# Interface edits in an antibody Fv designed against a MafI family immunity protein

The target was a MafI family immunity protein from Shewanella, taken as this sequence: MKAGFKVKNIDEQIRNLLASATCGLSDFDVKNASEFIDHNEFGVAFELICDQLYENESQISSELIADISRIAKLMQLEDNSWSFLKENVG

The starting Fv, numbered sequentially along each chain, was: VH: EVQLVESGGGLVQPGGSLRLSCVASGLTLSDYAMSWVRQAPGKGLEWVSAISGSEGRTYYSDSVKGRFTISRDSSMNTLYLQMDSLRVEDTAVYFCARGRPRSPLSGYQLSSYLDYWGQGTLVTVSS VL: QSVVTQPPSVSAAPGQKVTISCSGGSFGPNGRSVSWYQQLPGTAPKLLIYDKNKRPSGIPDRFSGSKSGTSATLDITGLQTGDEADYYCGTLDRSTMSYVFGGGTKLTVL

Modelled complex:
């Protein structure tokens, strides 16, 4: 079951993450992330959101970083998939 | 010690084909986004192609799309650039370069920078 | 097509400071995705600066980078004759998923 593990409502949870991250992302990044979610590329969408929040130097609320951390755990991702974002918290 | 050693360059006629190799040591290629970057004599750097880490997604500049194919062989720890339909303007030194993804999830994304470069191999396309 | 512009050359005397600029639409206005490369004559490029202002291990702090808006700079202080090289800025253009390099700046140390 761990290989190809599917999280219930993961598409909804990633879409909600994208919506809460929108102010820190370009319209182009939001469109690309949404297209990945539409094609069930949830890991790629998560990576894109995190990388672009970092690269844009987006200010990240403690609530947003907590949501990112929670979703990473649901997807069984290592902490280093998002922990570089701690530089942007504040 | 990390090393990237390019080979396979040489003289080839327009319309010909050539395959470049980049043998890596001190790293596992599939952990990294790898790029080919070329430099025509007396000119600047031009990115050619890249392959992402574990997912192996490939990307090409417009100048080489449809003519060049990037690939890798994990058992040989070697990156390749197959160059077909070569033109005089493809004459350059071709470098293999490593990009470190920010995240181990980065099967799709390319690195924002190239942190290690090989010494290059010269390709000359001439009649 | 490159949309990143650098001056073609700069020069200064040993011990002085130079600033090399890099600008273009491939940068985001608030992004940190800028890297700088040194290419000594007859050698491969070497990474000097990543994430706009970070130095890899082994790069002395007389090399520093910054970015404001779509413009980035590389500052080199305490110039040495061994700094004579070509310098390139670069970025990943996410709209095309391609690397873009500036045209390069030749530094001459007089």
């Amino acid at each position: 079951m761990k290989a190809g593990f599917k999280v219930k409502n993961i598409d909804e949870q990633i879409r909600n993450l994208l919506a809460s991250a929108t102010c820190g992302l370009s319209d182009f990044d939001v469109k690309n992330a949404s297209e990945f979610i539409d094609h069930n590329e949830f890991g790629v969408a998560f990576e894109l959101i995190c990388d672009q929040l970092y690269e844009n130097e987006s200010q990240i609320s403690s609530e947003l970083i907590a949501d990112i951390s929670r979703i990473a755990k649901l997807m069984q991702l290592e902490d280093n998939s998002w922990s570089f974002l701690k530089e942007n918290v504040g | 010690e990390v090393q990237l050693v390019e080979s396979g360059g040489g003289l080839v006629q327009p319309g010909g084909s050539l395959r470049l190799s980049c043998v890596a040591s001190g790293l596992t290629l599939s952990d990294y986004a790898m790029s080919w970057v070329r430099q025509a004599p007396g000119k600047g750097l031009e990115w050619v192609s890249a392959i992402s880490g574990s997912e192996g997604r490939t990307y090409y500049s417009d100048s080489v799309k449809g003519r060049f194919t990037i690939s890798r062989d994990s058992s040989m720890n070697t990156l390749y650039l197959q160059m077909d339909s070569l033109r005089v303007e493809d004459t350059a030194v071709y470098f293999c370069a490593r990009g470190r993804p920010r995240s181990p999830l980065s099967g799709y994304q390319l690195s924002s920078y190239l942190d290690y470069w090989g010494q290059g191999t010269l390709v000359t396309v001439s009649s | 097509q490159s949309v990143v512009t650098q001056p073609p050359s700069v020069s200064a005397a040993p011990g002085q400071k130079v600033t090399i600029s890099c600008s273009g639409g491939s940068f985001g206005p608030n992004g940190r995705s800028v890297s700088w490369y040194q290419q000594l004559p007859g050698t491969a490029p070497k990474l000097l600066i990543y994430d706009k202002n970070k130095r890899p291990s082994g790069i002395p702090d007389r090399f520093s980078g910054s970015k404001s808006g779509t413009s980035a700079t590389l500052d080199i202080t305490g110039l040495q004759t061994g700094d004579e090289a070509d310098y390139y800025c670069g970025t990943l253009d996410r709209s095309t998923m391609s690397y873009v390099f500036g045209g390069g700046t030749k530094l001459t140390v007089l």

Nothing was measured at the bench, and every structure and effect on binding described here is a computational prediction.

## The light-chain contacts and the CDR-H3 loop

The first mutant carried VL Arg32Tyr in CDR-L1. The arginine had rested against target Tyr54, Glu55 and Glu57, with hydrogen bonds to Tyr54, Asn88 and the Glu55 backbone and salt bridges to Glu57 and Glu87. Next to the starting design, the mutant was predicted to bind far worse, and it was set aside. It could not be placed reliably on the target, so its contacts were unknown. A rigid, neutral ring was probably a poor substitute for a flexible side chain among so many polar partners.

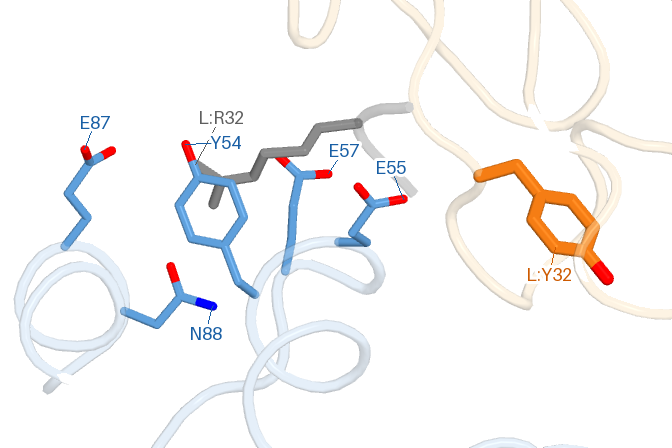
VL Arg32Tyr is laid onto the earlier pose, with the old side chain in gray, the new one in orange and target Tyr54, Glu55, Glu57, Glu87 and Asn88 in blue. Dashes in these pictures mark polar contacts in a single prediction; some don't hold up in repeat predictions, and the text doesn't count them.

The second mutant combined two CDR-H3 edits, VH Leu105Asn/Gln109Ile. The leucine had packed against target Gly43, Glu47 and Leu77, whereas the glutamine had only grazed Glu47, Leu48 and Asp51. In silico, the pair raised affinity for the target, and this mutant became the best design so far. VH Asn105 made little contact, but VH Ile109 settled against target Val44, Glu47, Leu48 and Asp51 and formed a backbone hydrogen bond to Glu47. Another backbone bond to that glutamate passed from VH Ser106 to VH Gly107. The isoleucine's fit against a partly nonpolar helix surface was a plausible source of the gain, although neither edit was made alone.

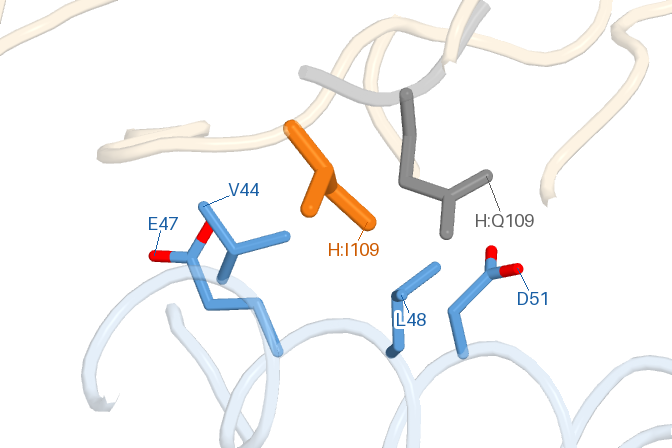
VH Gln109Ile is shown with target Val44, Glu47, Leu48 and Asp51.

On this new background, VH Arg102Lys/Tyr108Phe altered two more loop residues. The arginine had formed salt bridges with target Asp51 and Glu55 and leaned on Tyr54 and Phe84. The tyrosine had covered target Gly43, Val44 and Glu47, bonding to the last through its backbone. Under these edits, the modelled interaction was disfavoured, and neither was kept. VH Lys102 found no lasting partner, while VH Phe108 lay against target Phe36, Val44 and Leu48. Lysine may have been unable to reproduce the reach and broad bonding surface of arginine, but the lost tyrosine hydroxyl could also have mattered.

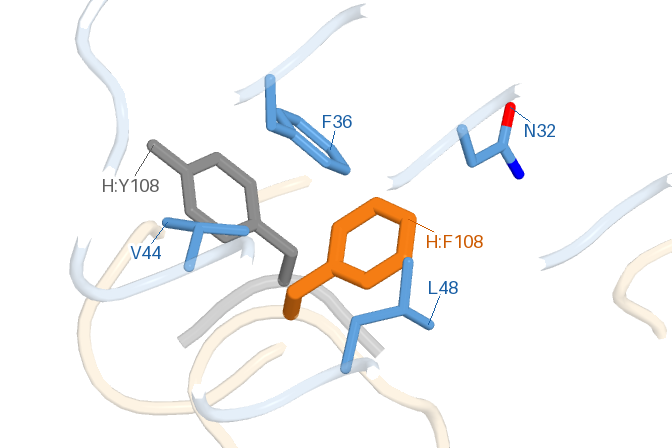
VH Tyr108Phe is shown near target Asn32, Phe36, Val44 and Leu48, with the old binder laid onto the new pose.

VL Arg32Phe returned to the CDR-L1 arginine, which in the best design so far lay along target Tyr54, Glu55 and Glu57, hydrogen bonding to the first two and pairing with the charge of the third. Carrying this edit, the binder was expected to attach far less firmly. No dependable binding pose emerged. The resemblance to the tyrosine result suggested that this site tolerated an aromatic ring poorly, with or without a hydroxyl.

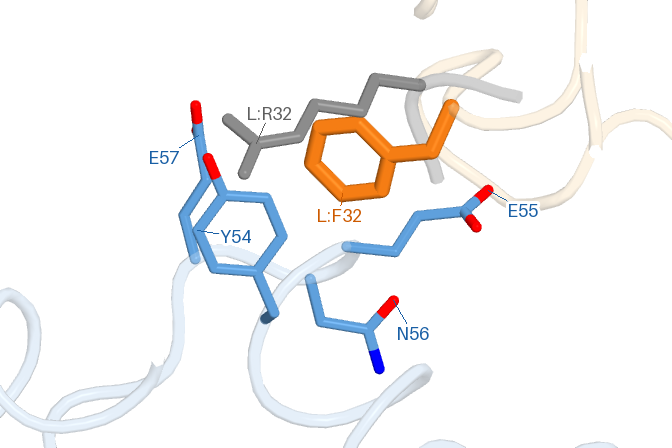
VL Arg32Phe is laid onto the earlier pose beside target Tyr54, Glu55, Asn56 and Glu57.

VL Arg32Gln replaced the same arginine, with the same contacts to target Tyr54, Glu55 and Glu57. Introducing it left the predicted affinity about unchanged, and the arginine was retained. The glutamine only brushed target Gln52 and Glu55. Elsewhere, VL Pro29 gained contact with target Phe28, and VH Pro104 lost its contact with target Asn80. A positive charge at VL position 32 therefore appeared dispensable, and a flexible polar side chain may have been enough to suit this surface.

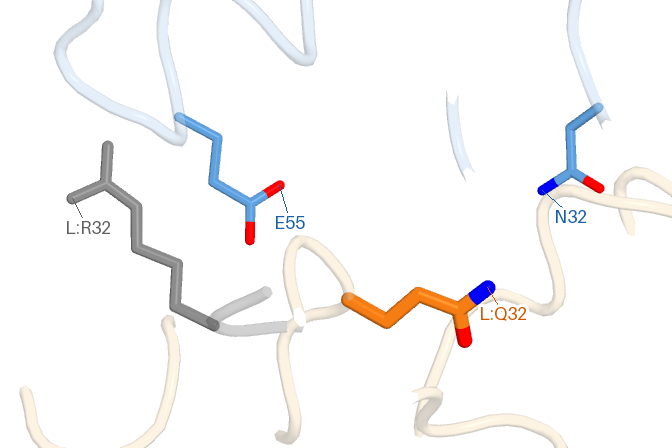
VL Arg32Gln is shown near target Asn32 and Glu55, with the old binder laid onto the new pose.

The next mutant, VH Arg102Leu/VL Arg94Ser, changed two arginines that both formed salt bridges with target Asp51 and Glu55. The VH residue also touched target Tyr54 and Phe84, and the VL residue, in CDR-L3, touched target Leu48 and Gln52. Compared with the best design so far, the mutant was computed to bind far worse. Its position on the target was too uncertain for contacts to be assigned. Removing two positive partners from one acidic patch was a likely cause, though the share of each edit could not be determined.

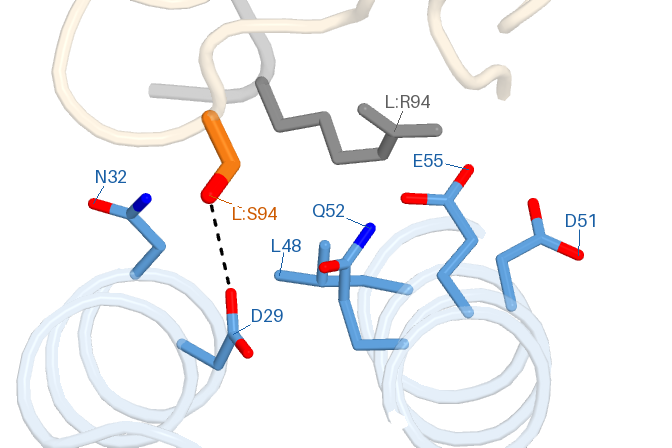
VL Arg94Ser is shown with target Asp29, Asn32, Leu48, Asp51, Gln52 and Glu55.

## The tip of CDR-H3

In VH Ser103Leu/Tyr108Leu, leucines replaced a serine that hydrogen bonded to the backbone of target Asn80 and the tyrosine that lay over target Gly43, Val44 and Glu47. In silico, the edits lowered affinity sharply, and both were discarded. The binder shifted on the target, bringing VH Leu103 against target Glu47 and VH Leu108 against target Phe36, Val44 and Leu48. Both leucines thus found surfaces to touch, but this apparently did not make up for losing a small polar residue, an aromatic ring, or both.

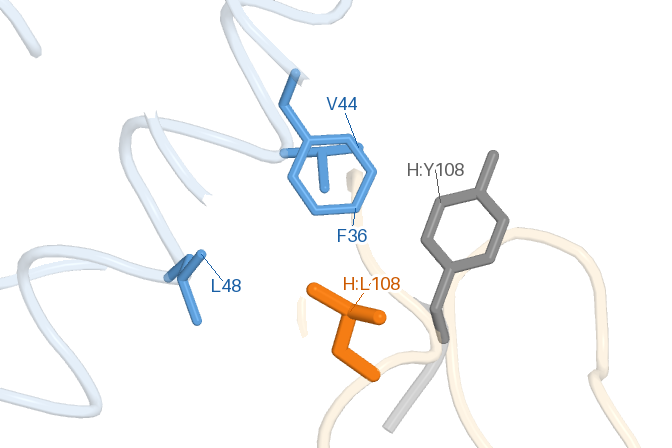
VH Tyr108Leu is shown near target Phe36, Val44 and Leu48, with the old binder laid onto the new pose.

VH Pro104Asn exchanged a proline that had rested on target Asn80. With this edit, interaction with the target was predicted to be favoured, and the mutant became the best design so far. The pose moved, leaving the asparagine in light contact with target Gln76, Leu77 and Glu78. VH Ser106 gained packing on target Val44 and a backbone hydrogen bond to Glu47, and VL Asp51 came against target Tyr54. In exchange, VH Arg57 lost its salt bridge to target Glu41, and VH Arg102 lost its hold on target Asp51 and Tyr54. Since the asparagine itself touched so little, the benefit may have come from freeing the loop of proline's backbone constraint.

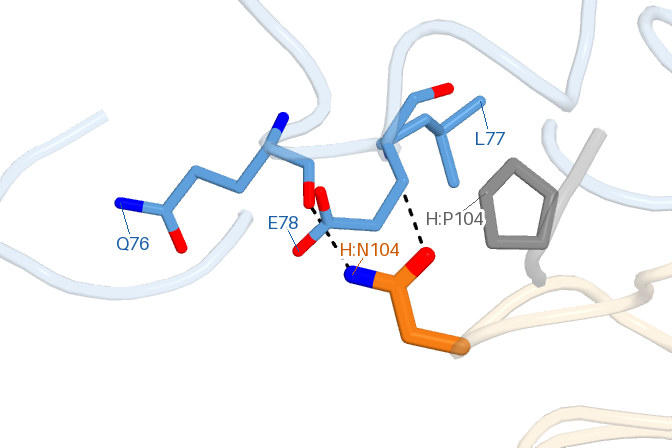
VH Pro104Asn is shown near target Gln76, Leu77 and Glu78, with the old binder laid onto the new pose.

With that asparagine carried forward, VH Ser106Asp changed the serine that now touched target Val44 and bonded to Glu47 through both backbone and side chain. The binder carrying it was modelled as attaching less firmly. The aspartate lay against target Gly43 and Val44 and hydrogen bonded to the Val44 backbone, but both bonds to Glu47 were gone. This was consistent with replacing a hydroxyl, which can donate a hydrogen bond to glutamate, by a carboxylate that repels it.

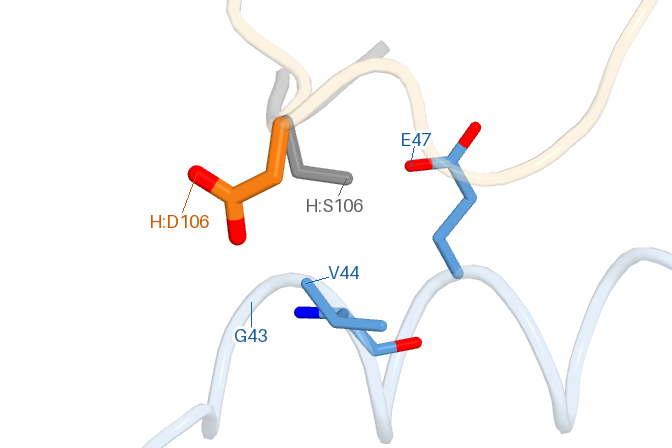
VH Ser106Asp is shown with target Gly43, Val44 and Glu47.

## CDR-H3 alongside CDR-L1 and CDR-L2

VH Tyr108Leu/VL Arg32Ile edited both chains. The tyrosine had packed against target Phe36 and Val44, with a backbone bond to Glu47. The arginine had lain along target Tyr54, Glu55 and Glu57, with hydrogen bonds to the first two and a salt bridge to Glu87. Next to the best design so far, this mutant was predicted to bind much more weakly. No trustworthy pose was obtained, so contacts could not explain the loss. The leucine had already appeared in one poorly performing pair, and isoleucine lacked the polarity of arginine or glutamine, so either edit could have contributed.

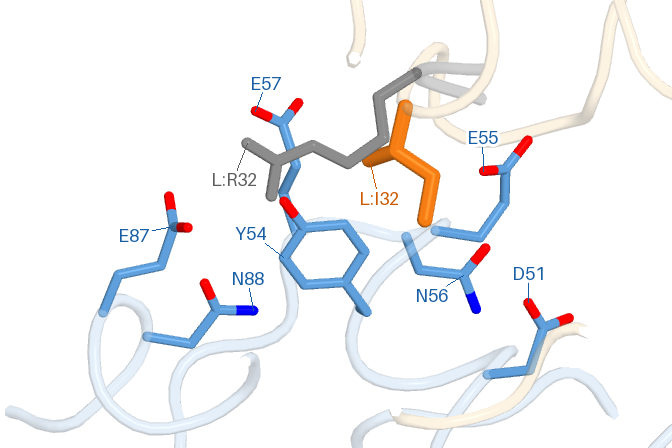
VL Arg32Ile is laid onto the earlier pose among target residues including Tyr54, Glu55, Glu57 and Glu87.

VH Pro101Ala/VL Lys52Tyr replaced a proline that only skimmed target Asn80 and a CDR-L2 lysine that formed a salt bridge with target Glu57. In silico, affinity fell steeply. The alanine made no stable contact, and the tyrosine scarcely reached target Glu57. In the shifted pose, VH Arg102 regained target Asp51, Tyr54 and Glu55, but VH Ser106 lost its packing on target Val44 and its backbone bond to Glu47, and VL Arg94 lost its salt bridge to target Glu55. The loss of two light-chain charge pairs may have outweighed the gains, although neither edit could be blamed individually.

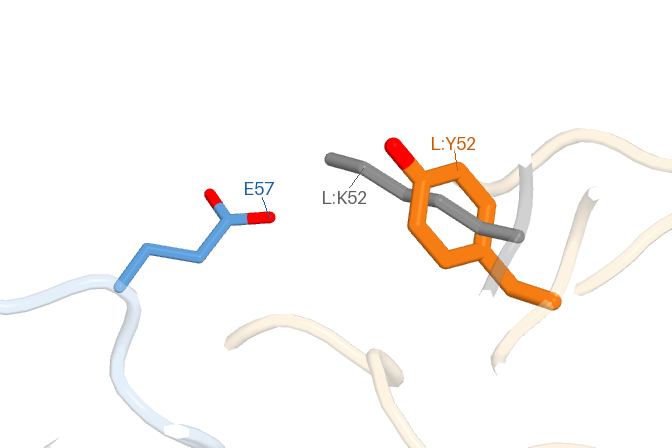
VL Lys52Tyr is shown with target Glu57.

VH Arg102Asn/VL Arg32Val removed the VH arginine's salt bridge, now made with target Glu47, together with the VL side chain that contacted target Tyr54, Glu55, Glu57 and Glu87. Under these edits, the computed interaction was strongly disfavoured. The mutant had no well-defined placement on the target. Losing two long polar side chains from an acidic interface was a reasonable explanation, but their effects could not be separated.

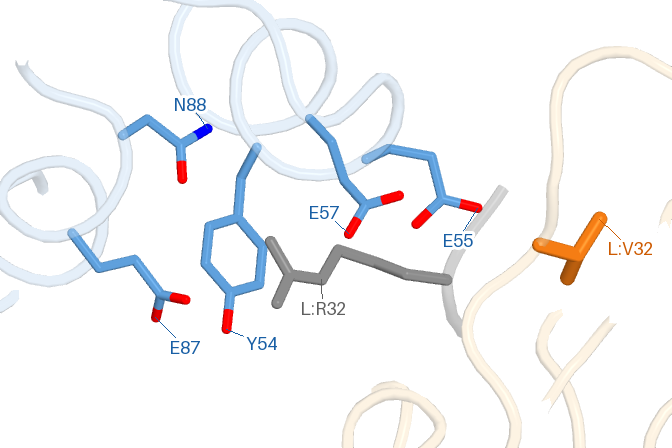
VL Arg32Val is laid onto the earlier pose beside target Tyr54, Glu55, Glu57, Glu87 and Asn88.

VH Asn105Ile revisited a position changed in the second mutant, where the asparagine now made only glancing contact with target Glu47 and Leu77. Carrying isoleucine, the binder was expected to attach more firmly, and it became the best design so far. VH Ile105 packed against target Glu47, although VH Ser106 no longer did so against target Val44. A nonpolar side chain may have covered the aliphatic stem of the glutamate better than an amide could. This also fitted the idea that the earlier gain owed more to VH Ile109 than to removal of VH Leu105.

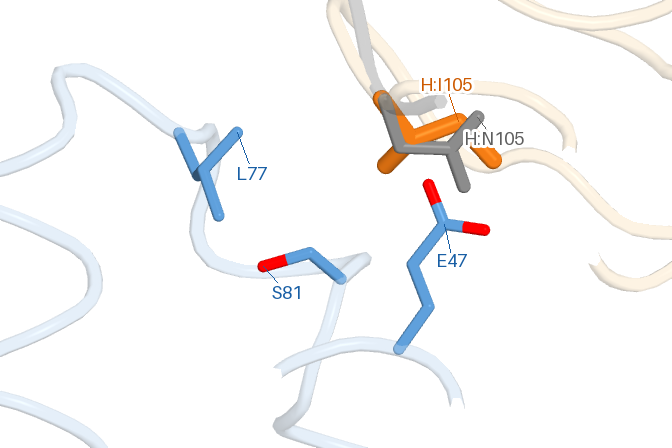
VH Asn105Ile is shown with target Glu47, Leu77 and Ser81.

## CDR-H2 and the flank of CDR-H3

VH Arg57Asp, made on the design carrying VH Ile105, reversed the charge of a CDR-H2 residue that was only marginally in contact with target Val44. Introducing it greatly decreased the predicted affinity. The aspartate had no persistent partner, and VL Arg94 lost both its packing and its salt bridge with target Glu55. New contacts from VH Arg100 to target Asp51, VH Ile105 to target Gly43 and VL Arg32 to the target Glu55 backbone did not compensate. Because electrostatic forces act beyond direct contact, a negative charge facing this acidic target may have been costly even at the rim.

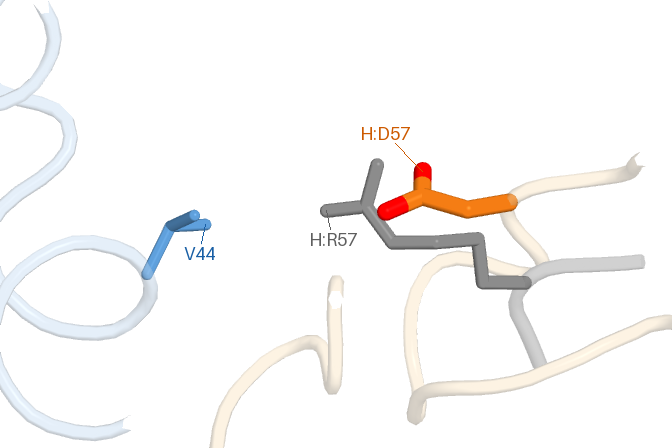
VH Arg57Asp is shown with target Val44.

VH Glu55Asp shortened a nearby CDR-H2 side chain that had no consistent contact with the target. Relative to the best design so far, the mutant was predicted to bind worse, and it was not kept. The aspartate likewise stayed clear of the target, while VH Ser106 regained its packing on target Val44. The contacts did not explain this result.

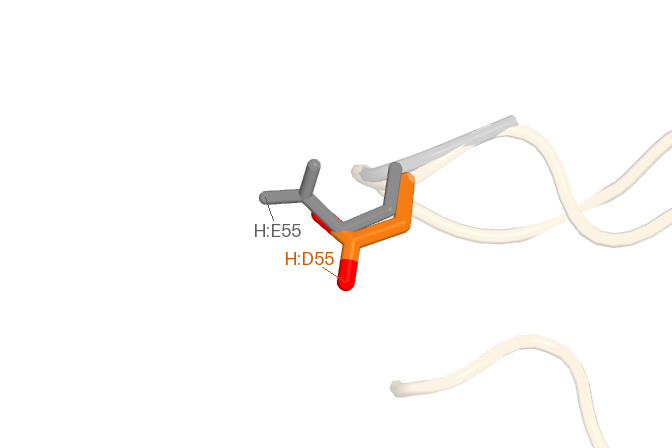
VH Glu55Asp is shown with no target residue close enough to be drawn.

VH Arg102Pro replaced an arginine that by this stage lay only loosely against target Glu47, Asn80, Ser81 and Phe84. In silico, the edit lowered affinity by a wide margin. The proline just grazed target Asp51 and Phe84, the pose shifted, and VH Tyr108 moved from target Phe36 onto Gly43 and Glu47. Proline may have distorted the loop as well as removing a positive charge. Charge alone might not have sufficed, since the earlier pair containing lysine at this position had also fared worse.

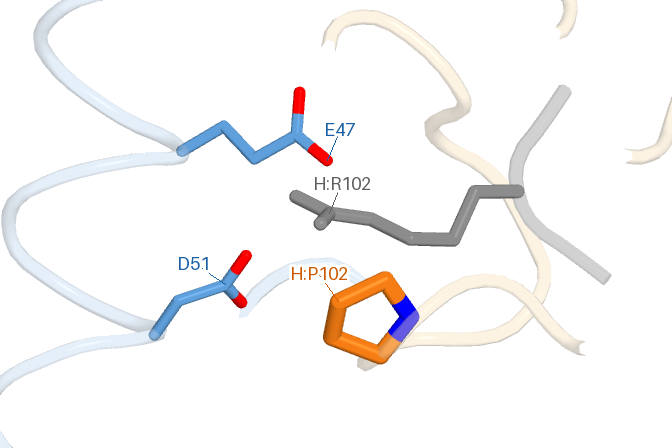
VH Arg102Pro is shown near target Glu47 and Asp51, with the old binder laid onto the new pose.

## The interface as a whole

The best design overall differed from the start by VH Pro104Asn/Leu105Ile/Gln109Ile. It was predicted to bind far better than the starting Fv, although confidence in its modelled interface was only moderate.

Its sequence was: VH: EVQLVESGGGLVQPGGSLRLSCVASGLTLSDYAMSWVRQAPGKGLEWVSAISGSEGRTYYSDSVKGRFTISRDSSMNTLYLQMDSLRVEDTAVYFCARGRPRSNISGYILSSYLDYWGQGTLVTVSS VL: QSVVTQPPSVSAAPGQKVTISCSGGSFGPNGRSVSWYQQLPGTAPKLLIYDKNKRPSGIPDRFSGSKSGTSATLDITGLQTGDEADYYCGTLDRSTMSYVFGGGTKLTVL

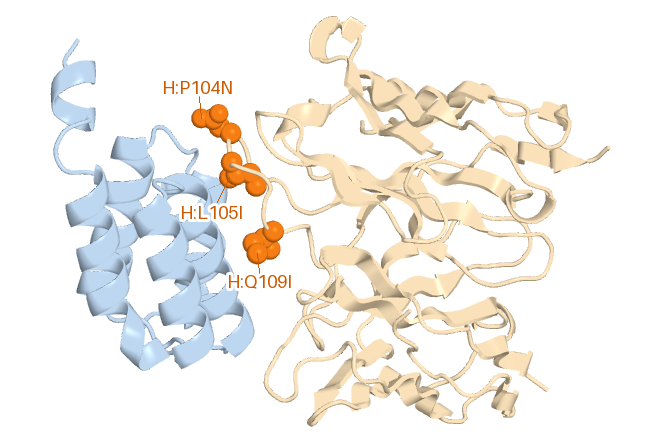
The final complex is shown with the target in pale blue, the binder in pale orange and the side chains that differ from the start as orange spheres.

Two regions carried the modelled interface. In the first, CDR-H3 surrounded target Glu47 with backbone hydrogen bonds from VH residues 106 to 109 and with the hydroxyl of VH Ser106. Here the predictions favoured isoleucine at VH 105 and asparagine over proline at VH 104, where the final design bonded to the backbone of target Gln76. On the weaker evidence of paired edits, they also favoured isoleucine at VH 109, a small polar residue at VH 103 beside target Asn80, and tyrosine at VH 108 over target Phe36 and Val44.

In the second region, VL Arg32, Lys52, Lys54 and Arg94 met the acidic patch formed by target Asp51, Glu55, Glu57 and Glu87, while VL Ser33 and VL Asp51 hydrogen bonded to target Glu55 and Tyr54, respectively. The predictions favoured long, polar and mostly basic side chains on this face, with glutamine tolerated at VL 32, and they favoured keeping VH Arg57 and VH Arg102 despite their sparse final contacts. They argued against aromatic and probably branched nonpolar residues at VL 32, aspartate at VH 55, 57 or 106, and proline at VH 102.